# Designing a minibinder for an Actinomycetes ferredoxin domain

The target is a (2Fe-2S) ferredoxin domain-containing protein from Actinomycetes.

Target sequence: MSGPEVVVLLCRGCYCGTRDKHPQVDHDQQEQVLEAAADAHPGLELRVVDCLDECDRSNVAVLRRPSAPPRERDTWLGGFLTERATAALVMWAEAGGDGPLPDALAGLRFRHLPPRRRARG

Starting binder sequence: QSDLEFFASMPLSTKRAMMRALFEADDSSDPERTVRRRYRRISEREREFFERAARLLRRARSGDAEGRAAVDEMFSQFLKALIEAARERRRRQ

The predicted pose of the binder on its target:
């Protein structure tokens, strides 16, 4: 078993993490905090990704537990914009992401439905 | 010494313990019991800080602008401390 216990996917590339859409948010700080957590915790990996196809809910982050049953692997968070939410995600991820969703994150959780992922080609 | 200055001066391990306790109080159906478990192991100044911080969180939830600003600054200081600790660890290696 050589993979991470917890992965945080942080959307950066579309409109997530841009000042144009959320000028009041320190997007770089969010990324730097998650990077610091991953550096300090060997079982926690940060993956900065270009687009998670949910930019209407920006900022988007996903906590993934790779060894969890398929329907339990990913927790999708939208409107991930505050320092309180960032702190809550860090502490939850450091604890393994398998406990109850912290109340600070509960209102941010959504079901990912990728209705526009179909490509013709 | 203001509460924000006091928080800024705490060692990172103390900041983590405080923030975890504040999230536990926030998530708990009985936050005062959660707070009392922590009091036996922290100084009186830290306990006073924790009680005021918990009240600030309730004020911030109710929409009080001063409460929101104070809470935002506390979380900002915590996140900056996490980043700085990671940078310091790299400098020592």
């Amino acid at each position: 078993m050589s993979g991470p216990e917890v992965v945080v996917l942080l959307c950066r590339g579309c409109y997530c993490g841009t000042r144009d859409k959320h000028p009041q948010v320190d997007h770089d700080q969010q990324e730097q905090v998650l990077e610091a957590a991953a550096d300090a915790h060997p079982g926690l990996e940060l993956r900065v990704v270009d687009c998670l196809d949910e930019c209407d809910r920006s900022n988007v982050a996903v906590l993934r537990r790779p060894s969890a049953p398929p329907r339990e692997r990913d927790t999708w968070l939208g409107g991930f914009l505050t320092e309180r939410a960032t702190a809550a995600l860090v502490m939850w991820a450091e604890a393994g992401g398998d406990g109850p969703l912290p109340d600070a994150l509960a209102g941010l959780r959504f079901r990912h439905l990728p209705p526009r992922r179909r490509a013709r080609g | 010494q203001s509460d924000l200055e006091f928080f800024a001066s705490m060692p990172l391990s103390t900041k983590r313990a405080m923030m975890r306790a504040l999230f536990e109080a926030d998530d708990s159906s009985d936050p005062e019991r959660t707070v009392r478990r922590r009091y036996r192991r922290i100084s009186e100044r830290e306990r006073e800080f924790f009680e005021r911080a918990a009240r600030l969180l309730r004020r911030a939830r109710s929409g009080d602008a001063e409460g929101r600003a104070a809470v935002d600054e506390m979380f900002s200081q915590f996140l900056k401390a996490l980043i700085e600790a990671a940078r310091e660890r790299r400098r020592r290696q």

All structures and binding effects described here are computed, and none has been tested by experiment.

## The contact helices and their scaffold

The starting binder is the first template. Its R16 and R90 form salt bridges with target E94 and D39, and its F23 rests on target A87, A88 and M91. What do R16→H, F23→M and R90→W do together?

Prediction: The variant ranks worse and is set aside. The pose shifts: H16 hydrogen-bonds to target E94, M23 loses target M91, and W90 lies against target A40, H41 and P42. These contacts probably fail to repay the loss of the original salt bridges.

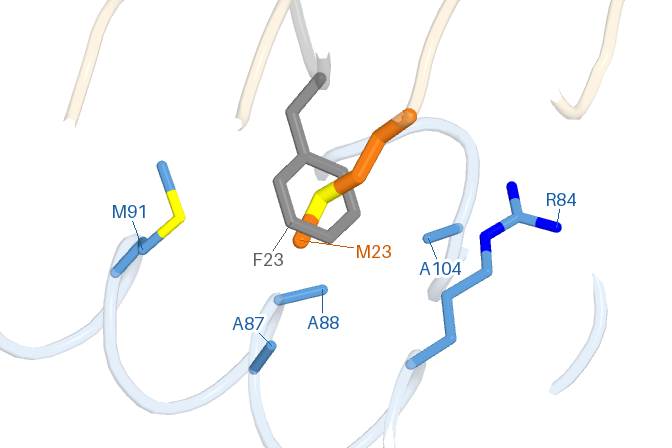
F23→M near target A87, A88 and M91, with the old side chain gray, the new one orange and target residues blue. Dashes in these pictures mark polar contacts in a single prediction; a bond that most other predictions lack is treated as absent in the text.

Binder E46, in helix 4, has no lasting contact with the target. How does E46→D fare?

Prediction: It ranks better and becomes the template. D46 also stays clear of the target, so its contacts do not explain the gain.

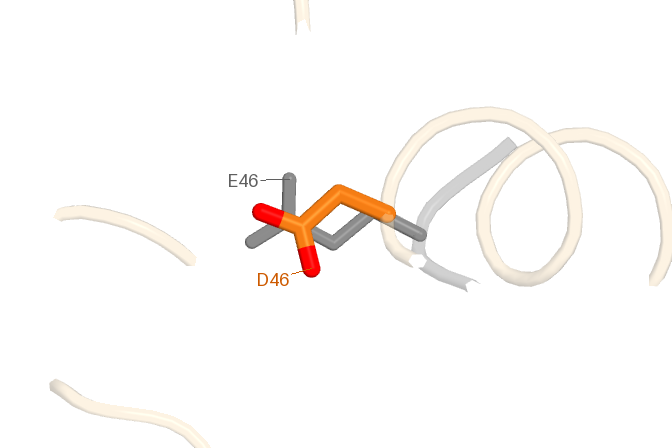
E46→D, with the old binder overlaid on the new pose and no target residue near enough to draw.

## Where helices 2 and 5 meet the target

In this template, binder F23 covers target A87, A88 and M91, while binder D26 sits near target D103. On helix 5, binder D72 grazes target E83, and binder L79 nestles among target V33, E83, T86 and A87. What follows from F23→Y, D26→L, D72→E and L79→F?

Prediction: A large predicted loss leaves the template unchanged. No reliable binding arrangement emerges. Enlarging both F23 and L79 may spoil the fit, but their effects cannot be separated from the others.

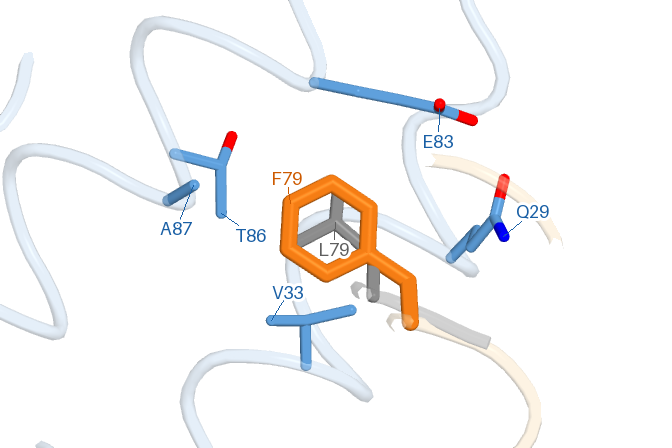
L79→F beside target V33, E83, T86 and A87.

Binder R20 leans on target M91, binder F75 on target R84, and binder F78 on target A87 and M91. Binder L82 skims target V33, A36 and V90. What is the effect of R20→K, F75→A, F78→Q and L82→N?

Prediction: The variant ranks far worse and is dropped. Its placement on the target is uncertain, plausibly because helix 5 gives up much of its nonpolar surface.

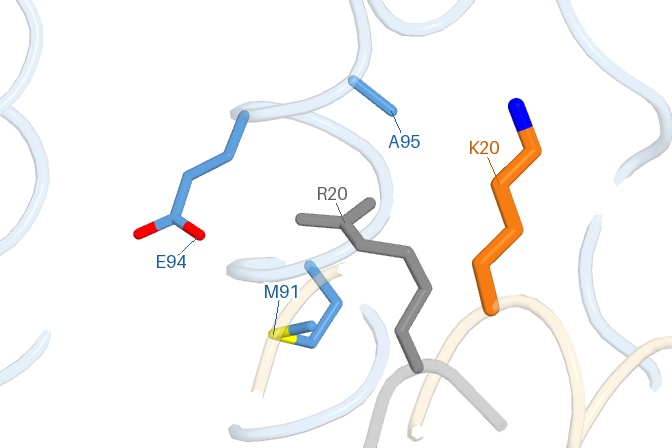
R20→K near target M91, E94 and A95, overlaid on the template's pose.

Binder L79 meets target V33, E83, T86 and A87, and binder I83 meets target Q32 and V33. How does the complex respond to L79→F with I83→L?

Prediction: The pair is predicted to destabilize the complex and is not kept. Both new residues reach target Q29, but F79 loses target A87 and L83 loses target Q32. Binder F23 and A86 also lose target A87 and A36, respectively, suggesting that side-chain shape matters even when the chemistry stays hydrophobic.

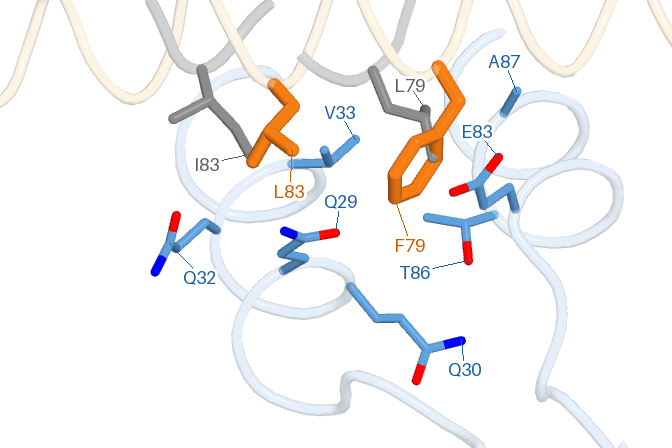
L79→F and I83→L around target Q29, Q32, V33 and A87.

Binder D26 lies close to the like-charged target D103, while binder T34, in helix 3, is off the interface. What happens with D26→E and T34→V?

Prediction: A predicted gain makes this the new template. E26 forms a salt bridge with target R84, and V34 stays away from the target. Glutamate's extra reach may favor attraction over repulsion, although V34 could also contribute.

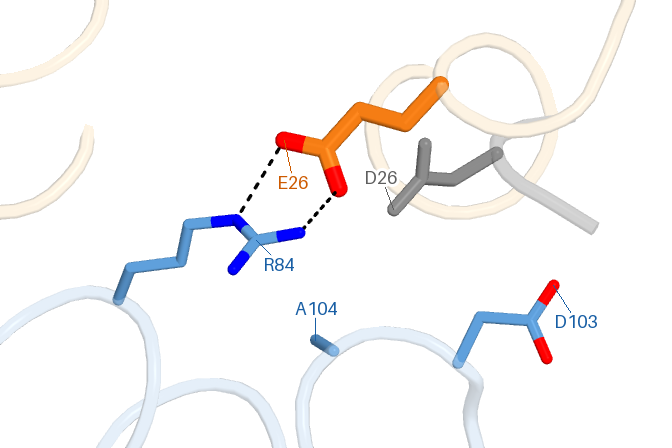
D26→E near target R84, D103 and A104.

Binder F23 now spans target A87, A88, M91 and A104, and binder S76 hydrogen-bonds to target E83. Where do F23→S and S76→N leave the design?

Prediction: They are predicted to diminish binding sharply, so the template stands. N76 hydrogen-bonds to target Q29 and touches target E83, but S23 only brushes target P102, and binder R20 loses target M91. Uncovering the hydrophobic patch is the likely cost.

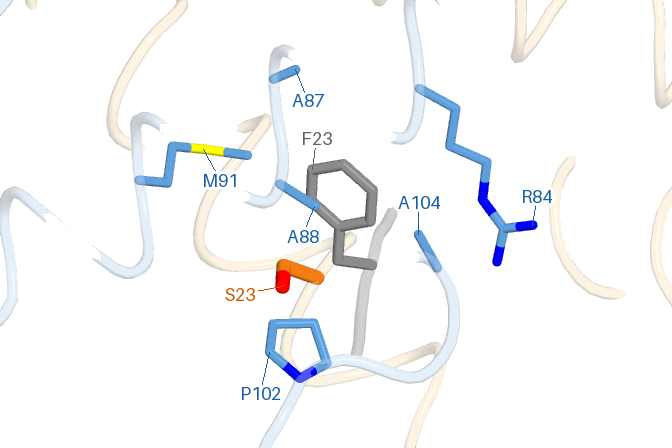
F23→S near target A87, A88, M91, P102 and A104.

## Along helix 5

The ring of binder F78 lies against target A87 and M91. What does F78→V do alone?

Prediction: It ranks far worse and is discarded, with no dependable docking position. Valine is hydrophobic too, but probably too short to fill the ring's space. Its weaker preference for helices may add to the loss.

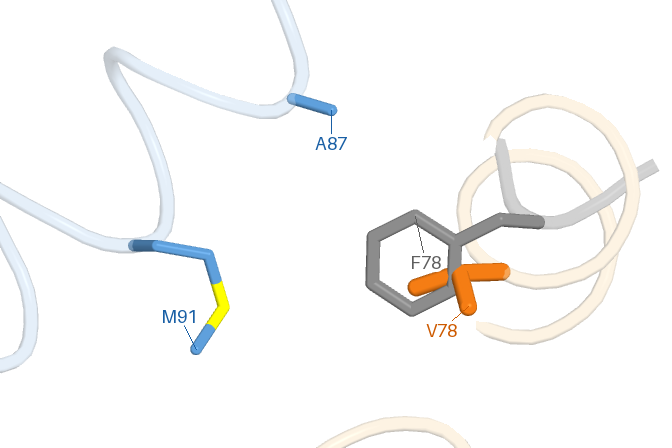
F78→V beside target A87 and M91.

Binder R16 pairs with target E94, and binder F75 rests against target E83 and R84. Binder S76 hydrogen-bonds to target E83, and binder K80 grazes target Q29. How do R16→L, F75→Q, S76→Q and K80→Y fare?

Prediction: The result is a large predicted loss, and none is retained. The binder finds no clear placement. Removing a charge partner and an aromatic contact together is a plausible cause.

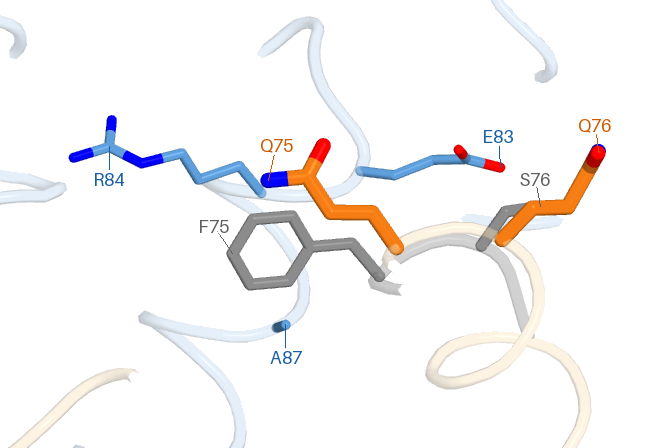
F75→Q and S76→Q near target E83, R84 and A87, overlaid on the template's pose.

Binder F75 touches target E83 and R84, binder L79 touches target V33, E83, T86 and A87, and binder L82 skims target V33, A36 and V90. What comes of F75→K, L79→M and L82→K?

Prediction: The set is predicted to destabilize the complex severely and is dropped. No convincing pose remains. Lysine might be repelled by target R84 at position 75 and be costly to bury at position 82.

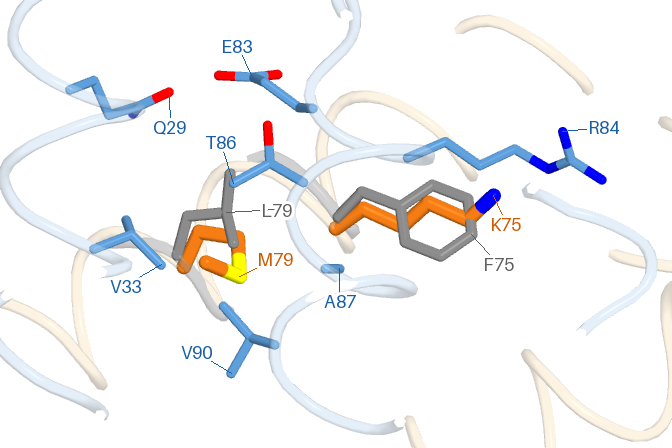
L79→M and F75→K near target V33, E83, R84 and A87, overlaid on the template's pose.

Binder M19 contacts target M91, and binder F75 contacts target E83 and R84. What is the outcome of M19→Y with F75→W?

Prediction: This variant ranks far worse, leaving the template in place. W75 keeps the old contacts and adds target A87, while Y19 scarcely reaches target M91. Looser packing there may matter, but the contacts do not fully explain so large a loss.

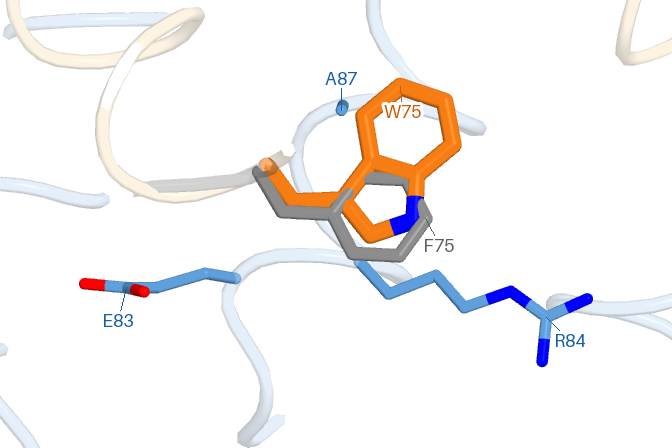
F75→W beside target E83, R84 and A87.

Binder I83 sits against target Q32 and V33. What does I83→A change?

Prediction: It is predicted to diminish binding greatly and is not kept. A83 makes no lasting target contact. Since nothing else is replaced, isoleucine's nonpolar bulk appears important here.

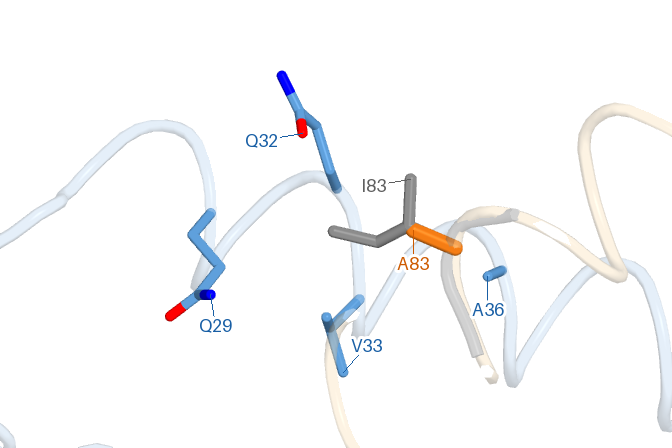
I83→A near target Q29, Q32, V33 and A36.

## The scaffold and the interface rim

Binder L4, R40 and F49, in helices 1, 3 and 4, have no stable target contacts. How do L4→R, R40→E and F49→Y compare with the template?

Prediction: The variant ranks better and takes over as the template. The new residues remain off the interface, and binder F75 loses target E83, so the contacts offer no explanation for the gain.

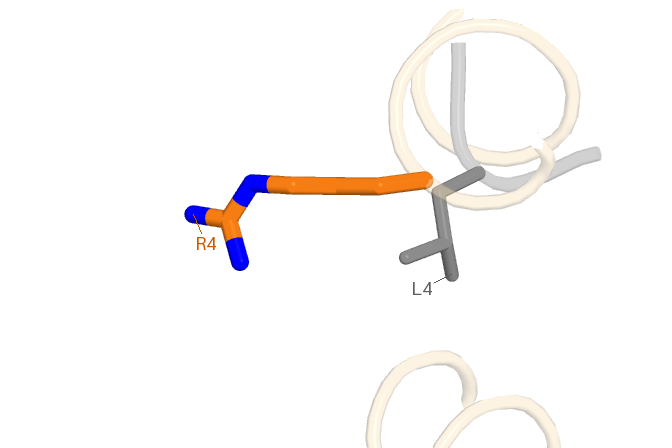
L4→R, with no target residue near enough to draw.

Binder L82 lightly touches target V33, A36 and V90, while binder R90 forms salt bridges with target E35 and D39. What results from L82→F and R90→I?

Prediction: A large predicted loss rules this pair out. F82 contacts target V33, A87, V90 and M91, while binder F78 loses target A87 and M91, as though displaced. I90 touches target E35 and A36 but cannot form salt bridges, and binder S76 loses its hydrogen bond. New polar contacts from helix 2 apparently do not compensate.

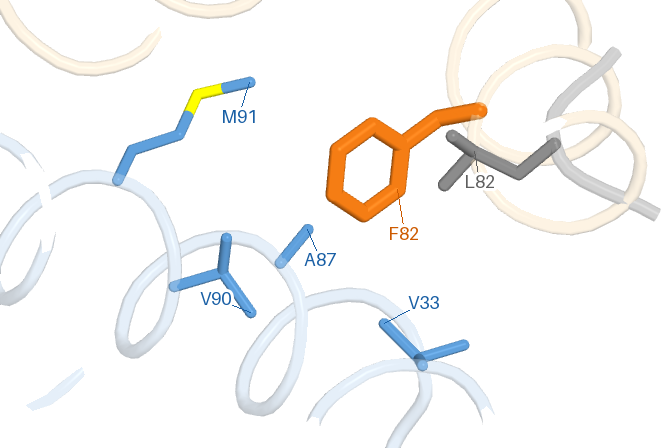
L82→F near target V33, A87, V90 and M91, with the old binder overlaid on the new pose.

Binder E26 pairs with target R84, which binder F75 also touches. Binder K80 brushes target Q29, and binder R90 pairs with target E35 and D39. What about E26→D, F75→M, K80→L and R90→H?

Prediction: Together they rank far worse and are set aside. The binding arrangement is unresolved, perhaps because the salt bridges weaken just as the ring at position 75 is removed.

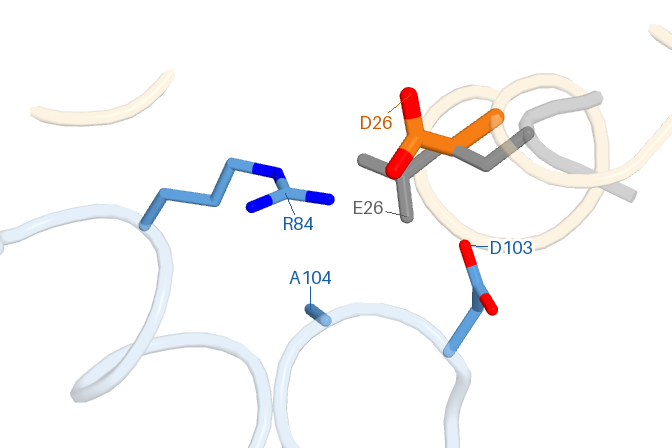
E26→D near target R84, D103 and A104, overlaid on the template's pose.

Binder M19 rests on target M91, whereas binder K15, M18 and R38 make no lasting target contact. What do K15→A, M18→L, M19→I and R38→G bring?

Prediction: They are predicted to boost binding, and all enter the template. I19 keeps target M91, and the other new residues stay off the interface. Binder F75 gains target A87, while binder L79 loses target Q29. Helix 2 may be seated better, but no single replacement can take the credit.

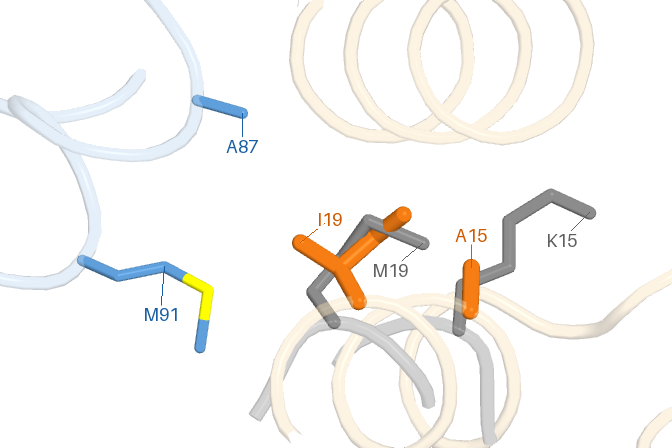
M19→I and K15→A, with target A87 and M91.

## Around target R84, E94 and V33

Binder E26 forms a salt bridge with target R84. Binder F75 lies against target R84 and A87, and binder F78 against target A87 and M91. How do E26→R, F75→Y and F78→Y perform?

Prediction: They are predicted to destabilize the complex strongly, so the template holds. Both tyrosines keep the old contacts, but R26 touches target P102, leaving target R84 to pair with binder D72. Binder R16 loses its salt bridge, and binder F23 loses target A87 and A88. The charge reversal may unseat helix 2, though the added hydroxyls could also be costly.

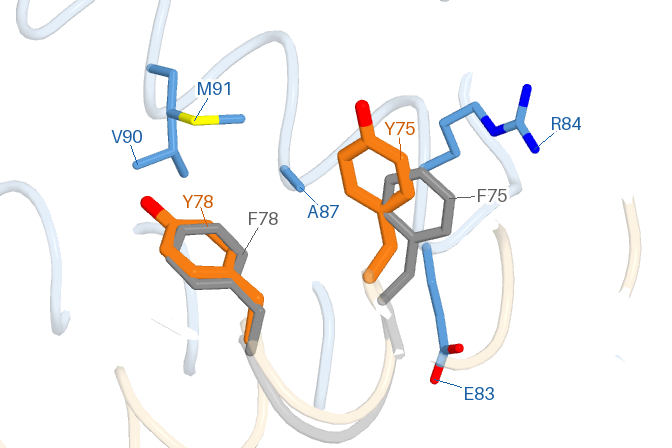
F75→Y and F78→Y near target R84, A87 and M91.

Binder R16 and E26 pair with target E94 and R84, respectively. Binder D27 lies near the like-charged target D103, and binder F75 contacts target R84 and A87. What is expected of R16→W, E26→L, D27→K and F75→E?

Prediction: The variant ranks far worse and is discarded. It has no trustworthy pose. Any relief of repulsion at position 27 is probably outweighed by losing the salt bridges and the F75 ring.

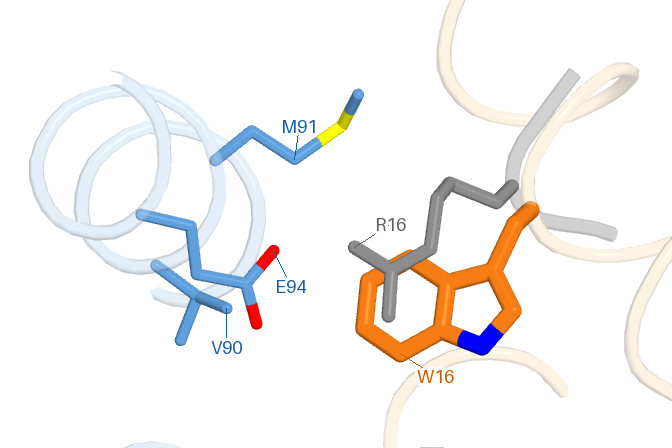
R16→W near target V90, M91 and E94, overlaid on the template's pose.

Binder R16 pairs with target E94, and binder D72 grazes target E83. Binder L79 fits among target V33, E83, T86 and A87, while binder L82 skims target V33, A36 and V90. What follows from R16→K, D72→E, L79→Q and L82→F?

Prediction: The predicted loss is large, and the template is kept. K16 preserves the salt bridge and E72 still grazes target E83, but Q79 loses target T86 and A87. F82 meets target A36, A37 and V90, and binder S76 loses its hydrogen bond. A polar residue at 79 and extra bulk at 82 may disturb helix 5.

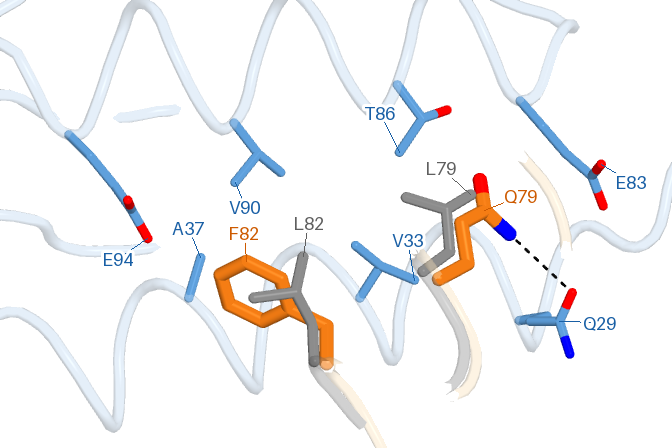
L79→Q and L82→F near target V33, A37, E83, T86 and V90.

## What this target wants from a binder

The best design ranks far better than the start and has a confidently modeled interface. It carries L4→R, K15→A, M18→L, M19→I, D26→E, T34→V, R38→G, R40→E, E46→D and F49→Y.

Final binder sequence: QSDREFFASMPLSTARALIRALFEAEDSSDPERVVRRGYERISERDREYFERAARLLRRARSGDAEGRAAVDEMFSQFLKALIEAARERRRRQ

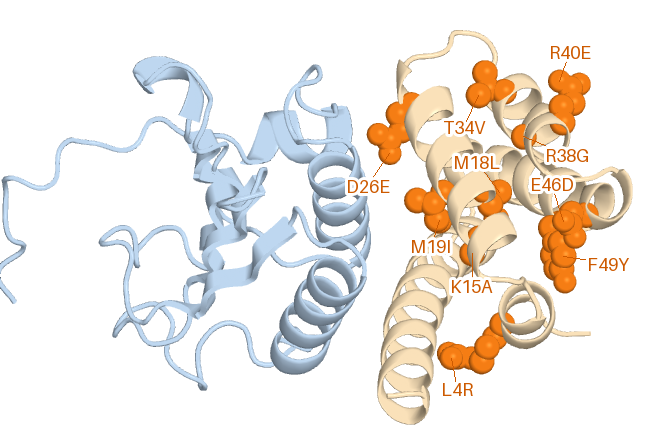
The final complex, with the target pale blue, the binder pale orange and side chains that differ from the start as orange spheres.

The predictions favor a closely fitted hydrophobic face on binder helices 2 and 5. Binder F23 and F78 cover target A87 and M91, with binder I19 and R20 also against M91 and binder F75 against target R84 and A87. Binder L79 and I83 supply branched aliphatic side chains around target V33, and the small binder A86 meets target A36. The evidence is clearest for a large ring at 78 and nonpolar bulk at 83, where replacements are tested alone.

Around this face, the models favor complementary polar groups: binder R16 for target E94, binder E26 for target R84, binder R89 and R90 for target D39, and binder S76 for target E83.

The predictions argue against shrinking the hydrophobic contacts, making them polar or removing the salt bridges. Extra bulk is no remedy, since every variant with a new ring at 19, 79 or 82 ranks worse, though always alongside other replacements. The predicted gains come from variants that preserve the central face while adjusting its rim or the scaffold behind it.